An antibody Fv against a DUF3006 domain-containing protein

The binder covers a largely acidic surface of a DUF3006 domain-containing protein from Selenomonadaceae, made up of strands, neighbouring loops and the edge of a helix. All structures and effects on binding described here come from prediction, not from experiment.

Target: MISAYIDRYEGNLAVLLLGEEMKKVNFPREFLPEDVDEGDYIKIDIALDKEANDAAEQEALELLRD

Starting design: VH: EVQLVQSGAEVKKPGESLRISCKGSGYTFTDYSITWVRQMPGKGLEWMGRINPDKSRTNYSPSFQGHVTISADKSISTAYLQWSSLKASDTAMYYCARRGPMASGGGSYWGQGTLVTVSS VL: DIQMTQSPSSLSASVGDRVTITCRASQSNKLHFNWYQQKPGKAPKLLIYAASKLQSGVPSRFSGSGSGTDFTLTISSLQPEDFATYYCQQRDSSRYYTFGQGTKVEIK

In silico complex, binder last:
């Protein structure tokens, strides 16, 4: 769980400040929740996508069988 | 350079309607909210409300909810403050303002003010 | 909404004095806490943003600090041009802004 601050928008990008160290990142504005504004805090959850990794491995195995 | 330019002074009578404007330039208008601030003669600053012009999302101070309307026309980079029925107690200086980003050295941008006088 | 209690409401001081203005808030958010200076007939001017960061072009004699719900503006050595009214201002989680009532600084 990363706490982030929406510092500003720059067109189609939002400038986020991540964590206590306020690390700056440009983030696509379209991926932000509909109900947030500049000056708000948001939460960012990052996790391993096991399903996507397993699906990609399965696809690779099928190509090798043919 | 970022600038907020407000419409000119107004002299009105109680019961009349009024809309004043705040035009932003030197930046992308939909990137920042616009805040309206009232200052009655000899008094302090009072926050009235704000608008996110990209989404037309407003937030009002409880003291002003139902008394004023905040709106924006993003096609001409302009925010508005509007009364449907002015009172003498609306006599004040009105400012629009925009924040600066914290990561880029802050800043605060204010219009020059619009003096509204409401008297019989 | 945030309750902001600014003190003192006015003060009188001499050039060279250290001046301290305090603002007590019912909630704390350093990133949205600002100090403004206003002179008669002029729009407010930002001095301090994010509780302690000095705005570009503002003299280094101005400083801000905050702990919990108490925030302080300090002028380390008052100058003749510092006669003004000072306001604290904060934004809460509901996007409501609140100004303190102001502190008028006058020279003796």
């Amino acid at each position: 769980m990363i706490s982030a601050y929406i510092d500003r928008y720059e067109g189609n990008l939002a400038v986020l400040l991540l964590g206590e160290e306020m690390k700056k990142v440009n983030f696509p504005r379209e991926f932000l929740p509909e109900d947030v504004d500049e000056g708000d805090y948001i939460k960012i959850d990052i996790a391993l996508d096991k399903e996507a990794n397993d699906a990609a491995e399965q696809e690779a195995l099928e190509l090798l069988r043919d | 350079e970022v600038q907020l330019v407000q419409s000119g002074a107004e002299v009105k009578k109680p019961g009349e309607s009024l809309r004043i404007s705040c035009k932003g330039s030197g930046y992308t208008f939909t990137d920042y909210s616009i805040t309206w601030v009232r200052q009655m003669p000899g008094k302090g600053l009072e926050w009235m409300g704000r608008i996110n012009p990209d989404k037309s999302r407003t937030n009002y101070s409880p003291s002003f909810q139902g008394h004023v309307t905040i709106s924006a026309d993003k096609s001409i980079s302009t925010a508005y403050l509007q009364w449907s029925s002015l009172k003498a107690s609306d006599t004040a200086m009105y400012y629009c303002a925009r924040r600066g980003p914290m990561a880029s050295g802050g800043g605060s941008y204010w219009g020059q003010g619009t003096l509204v006088t409401v008297s019989s | 909404d945030i309750q902001m209690t600014q003190s003192p409401s006015s003060l009188s001081a001499s050039v060279g004095d250290r001046v301290t203005i305090t603002c007590r808030a019912s909630q704390s958010n350093k990133l949205h806490f600002n100090w403004y200076q206003q002179k008669p007939g002029k729009a407010p001017k930002l001095l301090i943003y994010a509780a302690s960061k000095l705005q570009s072009g503002v003299p280094s004699r101005f400083s801000g600090s905050g702990s919990g719900t108490d925030f302080t503006l300090t002028i380390s050595s008052l100058q003749p041009e510092d006669f003004a009214t000072y306001y604290c201002q904060q934004r809460d989680s509901s996007r409501y802004y609140t100004f303190g009532q102001g502190t008028k600084v006058e020279i003796k």

Numbering is sequential along each chain and follows no antibody scheme. Binder residues are marked VH or VL; all others belong to the target.

1. The first mutant combines D to N at VH position 31, K to L at VH 55 and R to K at VL 95. The original residues form salt bridges with R29 (VH D31) and with D37 and D40 (VL R95), while VH K55 hydrogen-bonds to the E34 backbone. With these mutations, the binder is predicted to grip the target worse. No reliable pose emerges; the removal of two charges may contribute.

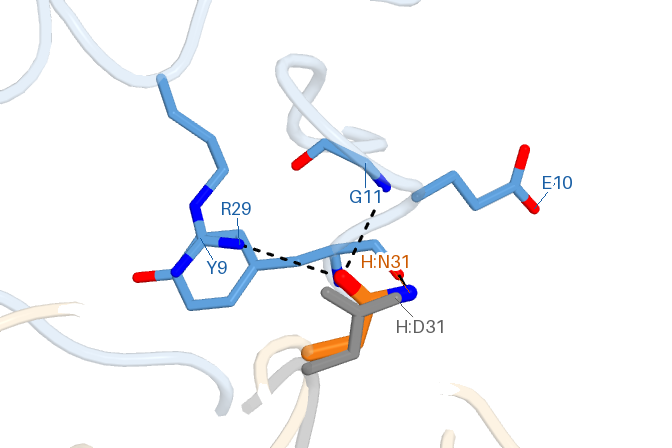
VH position 31 changes from D (gray) to N (orange) beside target Y9, E10, G11 and R29 (blue). Here and below, any dashes link polar atoms that lie close in one sampled model; the text follows the consensus of the predictions, so the two can differ.

2. T to S at VH 30 and D to S at VH 54 alter two partners of R29, while R to L at VH 57 replaces a partner of E34, D35 and D37. Owing to these mutations, the modelled complex weakens. Its geometry is uncertain, but neither serine nor leucine can reproduce the salt bridges to R29 and D37.

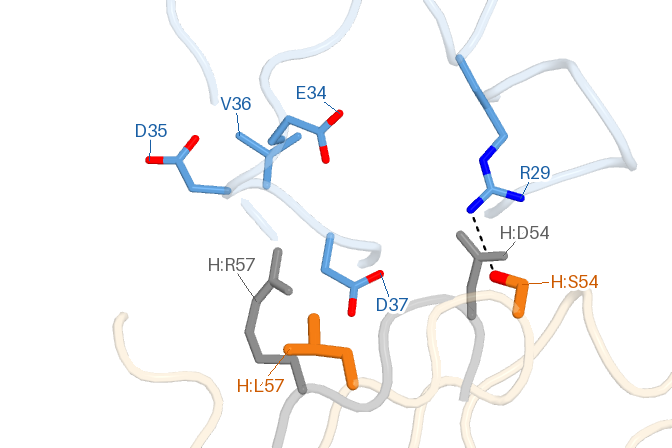
R to L at VH 57 and D to S at VH 54, with target R29 and E34 to D37.

3. Y to R at VH 32 replaces a ring that rests against R8. For binding to the target, this mutation is predicted to be beneficial, and it enters the running best. The arginine still lies against R8 and adds a hydrogen bond to the Y9 backbone. That bond and the acidic surroundings may outweigh repulsion from R8 and the loss of a bond between VL H32 and G39.

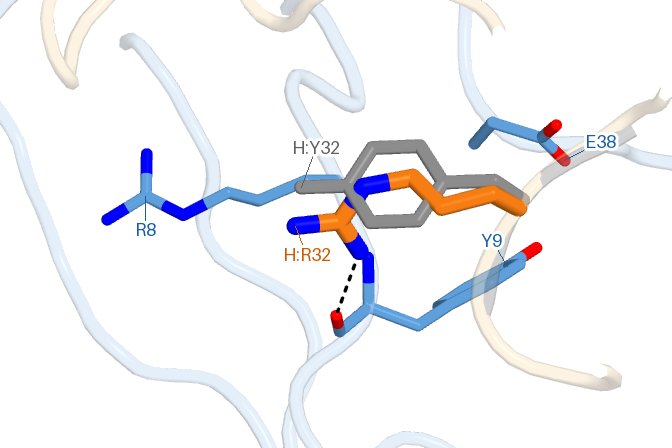
Y to R at VH 32, with target R8, Y9 and E38.

4. R to E at VH 32 reverses the charge of the residue touching R8 and Y9. For this variant, predicted affinity falls relative to the running best. The glutamate loses both contacts and sits near E38, suggesting that acidic neighbours matter more here than the chance to pair with R8.

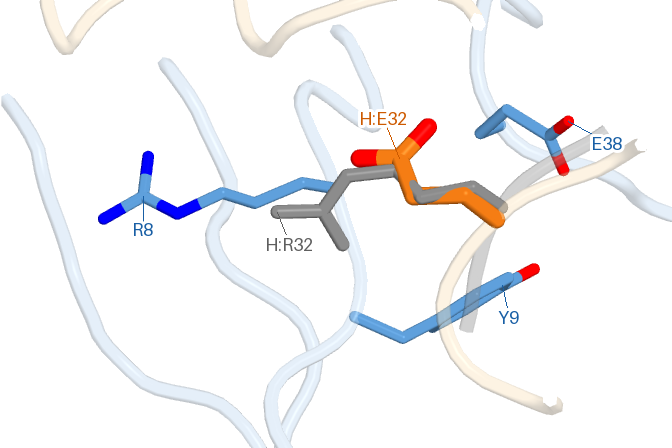
R to E at VH 32, with target R8, Y9 and E38.

5. This mutant carries D to M at VH 31, R to K at VH 50 and H to L at VL 32. The old residues contact, respectively, Y9 to G11 and R29; D37; and Y5 and Y41. With these mutations, the binder is expected to grip far worse. The model cannot place it reliably, and the cause remains unresolved.

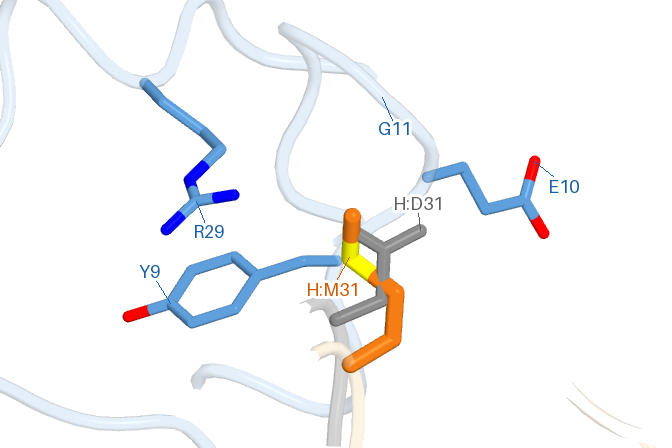
D to M at VH 31, with target Y9, E10, G11 and R29.

6. R to Y at VH 32, K to D at VH 55 and P to E at VH 101 replace a partner of R8 and Y9, a salt bridge to E34 and another contact with R8. Owing to these changes, the predicted complex weakens greatly, with no dependable pose. Removing two positive charges and adding two negative ones probably suits this acidic surface poorly.

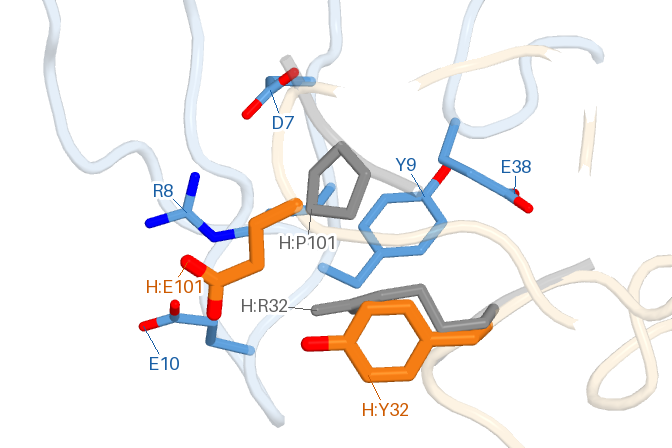
An overlay shows R to Y at VH 32 and P to E at VH 101, with target D7 to E10 and E38.

7. N to T at VH 52 and R to K at VH 57 alter two partners of D37, while P to G at VH 101 removes a ring lying against R8. For predicted binding, the combination is detrimental. Threonine keeps the hydrogen bond to D37, but lysine and glycine only graze the target. Both VH 57 and VL R95 lose their salt bridges to D37, a plausible cause of the decline.

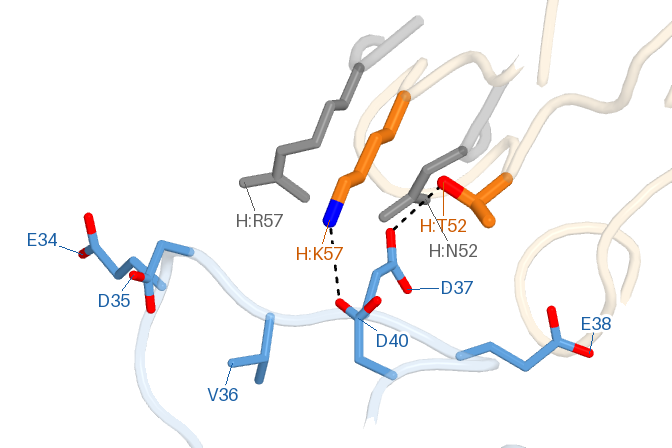
R to K at VH 57 and N to T at VH 52, with target E34 to E38 and D40.

8. The mutations are D to W at VH 31, A to R at VH 103 and L to P at VL 31. Beforehand, the aspartate contacts Y9 to G11 and R29, the alanine D7 and L17, and the leucine Y5 and M22. For this variant, predicted affinity rises, and it becomes the running best. VH W31 rests on R8 and E10, and VL P31 on Y41. VH R103 lies across Y5, M22 and Y41, bonds to the G19 backbone and pairs with E20, while VH R32 shifts to pair with D7. These gains may together outweigh the lost bonds to R29 and E34.

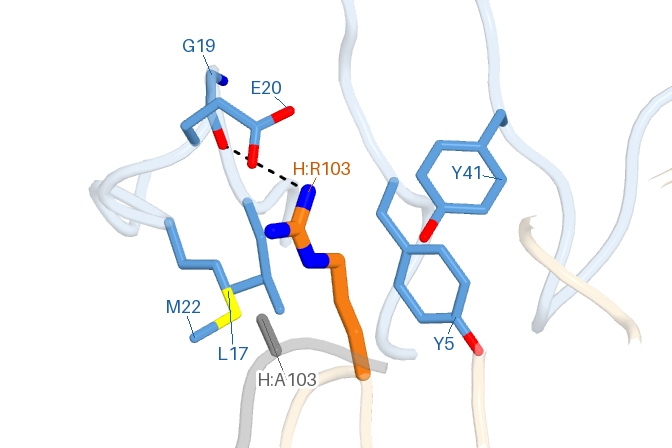
An overlay shows A to R at VH 103, with target Y5, L17, G19, E20, M22 and Y41.

9. S to G at VH 33, R to Q at VH 99 and P to G at VL 31 replace, respectively, a hydrogen-bond partner of E38, an arginine engaging Y5, D7 and E38, and a contact with Y41. With these mutations, the binder is predicted to grip far worse. No pose is convincing, perhaps because both a hydroxyl and a charge facing E38 disappear.

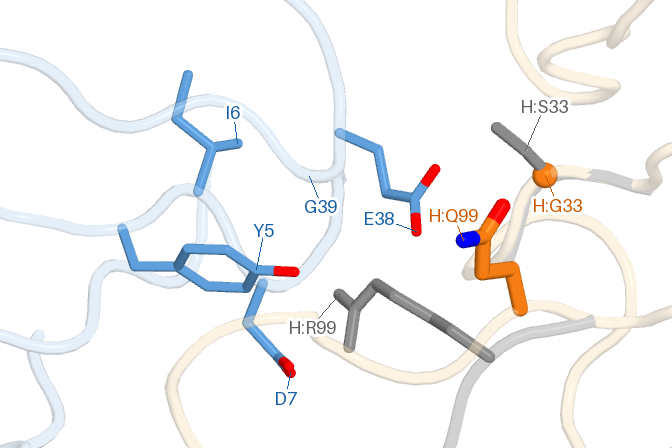
An overlay shows R to Q at VH 99 and S to G at VH 33, with target Y5 to D7, E38 and G39.

10. R to I at VH 103 replaces the side chain spanning Y5, M22, Y41, G19 and E20. Owing to this mutation, the computed complex weakens. Isoleucine retains Y5 and M22 but loses the other three, so nonpolar contact alone appears to supply only part of what arginine offers.

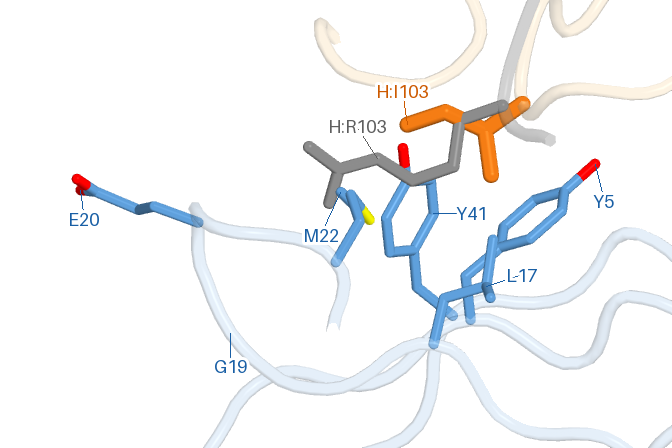
R to I at VH 103, with target Y5, G19, E20, M22 and Y41.

11. This mutant has K to N at VH 55, M to G at VH 102 and Y to I at VL 96. The lysine touches Y9 and the V36 backbone and sits near R29, the methionine touches M22, and the tyrosine has no stable target contact. For binding, the set is predicted to be beneficial, and all three join the running best. VH N55 hydrogen-bonds to D37, and its neutrality may relieve repulsion from R29. The glycine only brushes the target and the isoleucine makes no lasting contact, so contacts do not explain any part they play.

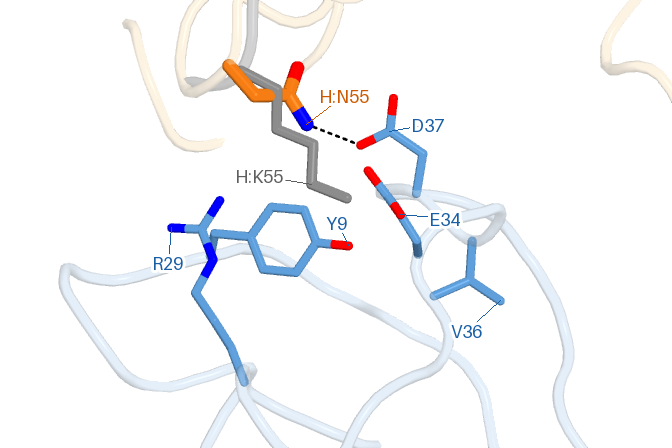
K to N at VH 55, with target Y9, R29, E34, V36 and D37.

12. W to Q at VH 31, N to R at VH 52 and R to S at VH 103 replace contacts with R8 and E10, with D37, and with the patch from Y5 to E20. For this variant, predicted affinity falls sharply, and the pose is unresolved. Serine probably cannot span that patch, and arginine may crowd the other residues around D37.

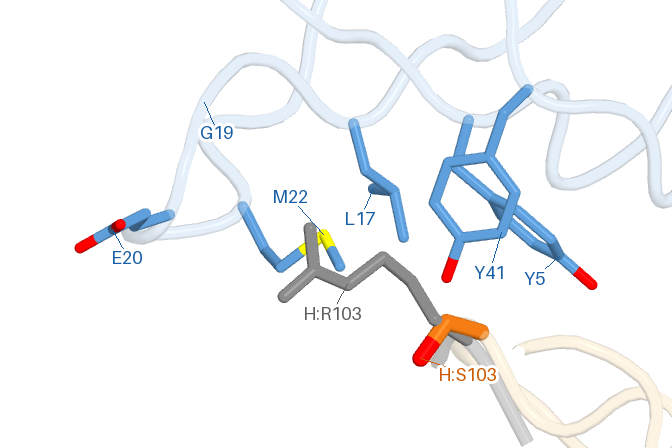
R to S at VH 103, with target Y5, G19, E20, M22 and Y41.

13. R to K at VH 50, R to I at VH 57 and R to I at VL 91 alter salt bridges to D37 and E38, to D37, and to D40, respectively. With these mutations, the binder is expected to grip much worse. No trustworthy pose results, but two isoleucines would leave these carboxylates with fewer positive partners.

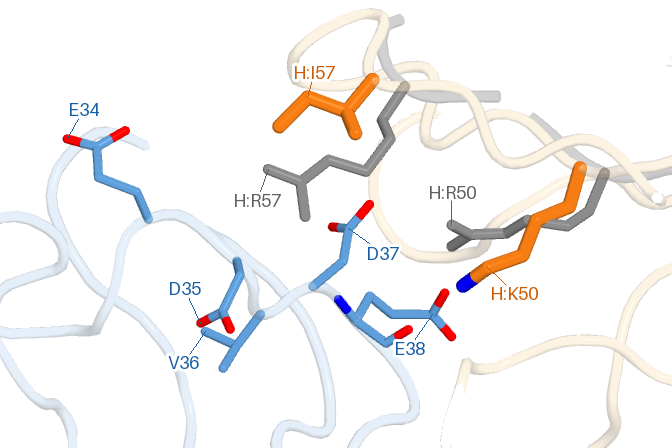
R to I at VH 57 and R to K at VH 50, with target E34 to E38.

14. R to M at VH 99 replaces the arginine that hydrogen-bonds to Y5 and pairs with D7 and E38. Owing to this mutation, the predicted complex weakens. Methionine makes no lasting contact, and VH R103 loses its bond to G19. A long side chain seems insufficient here without the charged, hydrogen-bonding tip.

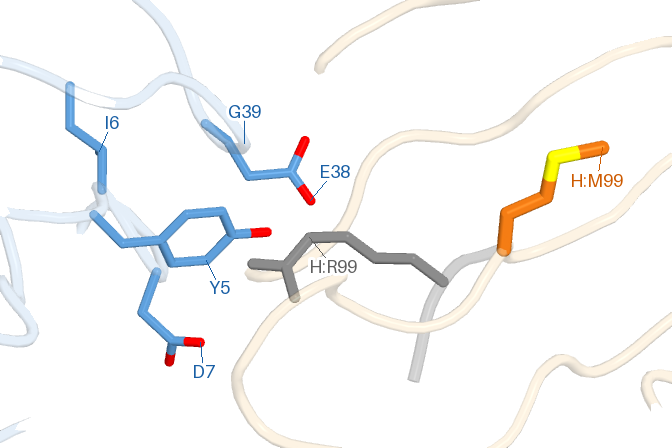
R to M at VH 99, with target Y5, D7 and E38.

15. R to K at VH 32, D to Q at VH 54 and R to H at VL 95 replace residues paired with D7, R29 and D40, respectively. For predicted binding, the combination is strongly detrimental. Lysine keeps its bonds to D7, but glutamine touches only Y9, and histidine hydrogen-bonds to D40 without a salt bridge. VH N55, R99 and R103 also lose bonds, suggesting a wider loosening of the interface.

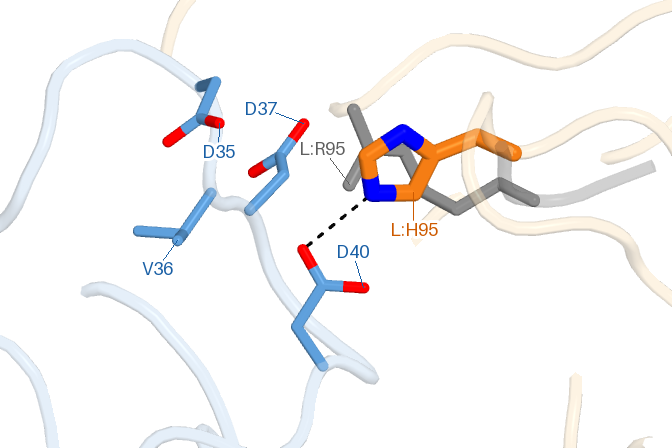
R to H at VL 95, with target D35, V36, D37 and D40.

The best design overall is mutant 11, which carries VH W31, R32, N55, G102 and R103 with VL P31 and I96. It is predicted to bind far better than the starting design, although confidence in its interface is only moderate.

Final design: VH: EVQLVQSGAEVKKPGESLRISCKGSGYTFTWRSITWVRQMPGKGLEWMGRINPDNSRTNYSPSFQGHVTISADKSISTAYLQWSSLKASDTAMYYCARRGPGRSGGGSYWGQGTLVTVSS VL: DIQMTQSPSSLSASVGDRVTITCRASQSNKPHFNWYQQKPGKAPKLLIYAASKLQSGVPSRFSGSGSGTDFTLTISSLQPEDFATYYCQQRDSSRIYTFGQGTKVEIK

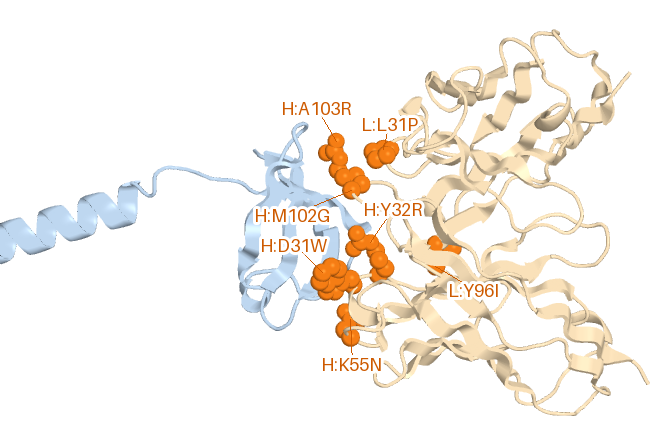
The final complex, with the target pale blue, the binder pale orange and mutated side chains as orange spheres.

The predictions favor a binder that meets this target's carboxylates with arginines. Single mutations support arginine at VH 32 near D7, at VH 99 between D7 and E38, and at VH 103, where it covers Y5, M22 and Y41 and reaches E20. Combined mutants suggest, less directly, keeping arginines at VH 50 and 57 for D37 and at VL 91 and 95 for D40. The favored design also places small polar residues at VH 33 for E38 and at VH 52 and 55 for D37, an aspartate at VH 54 for R29, and a tryptophan at VH 31 over R8 and E10. The changes to avoid are an acid at VH 32, nonpolar replacements at VH 99 or 103, and the removal of several salt bridges at once.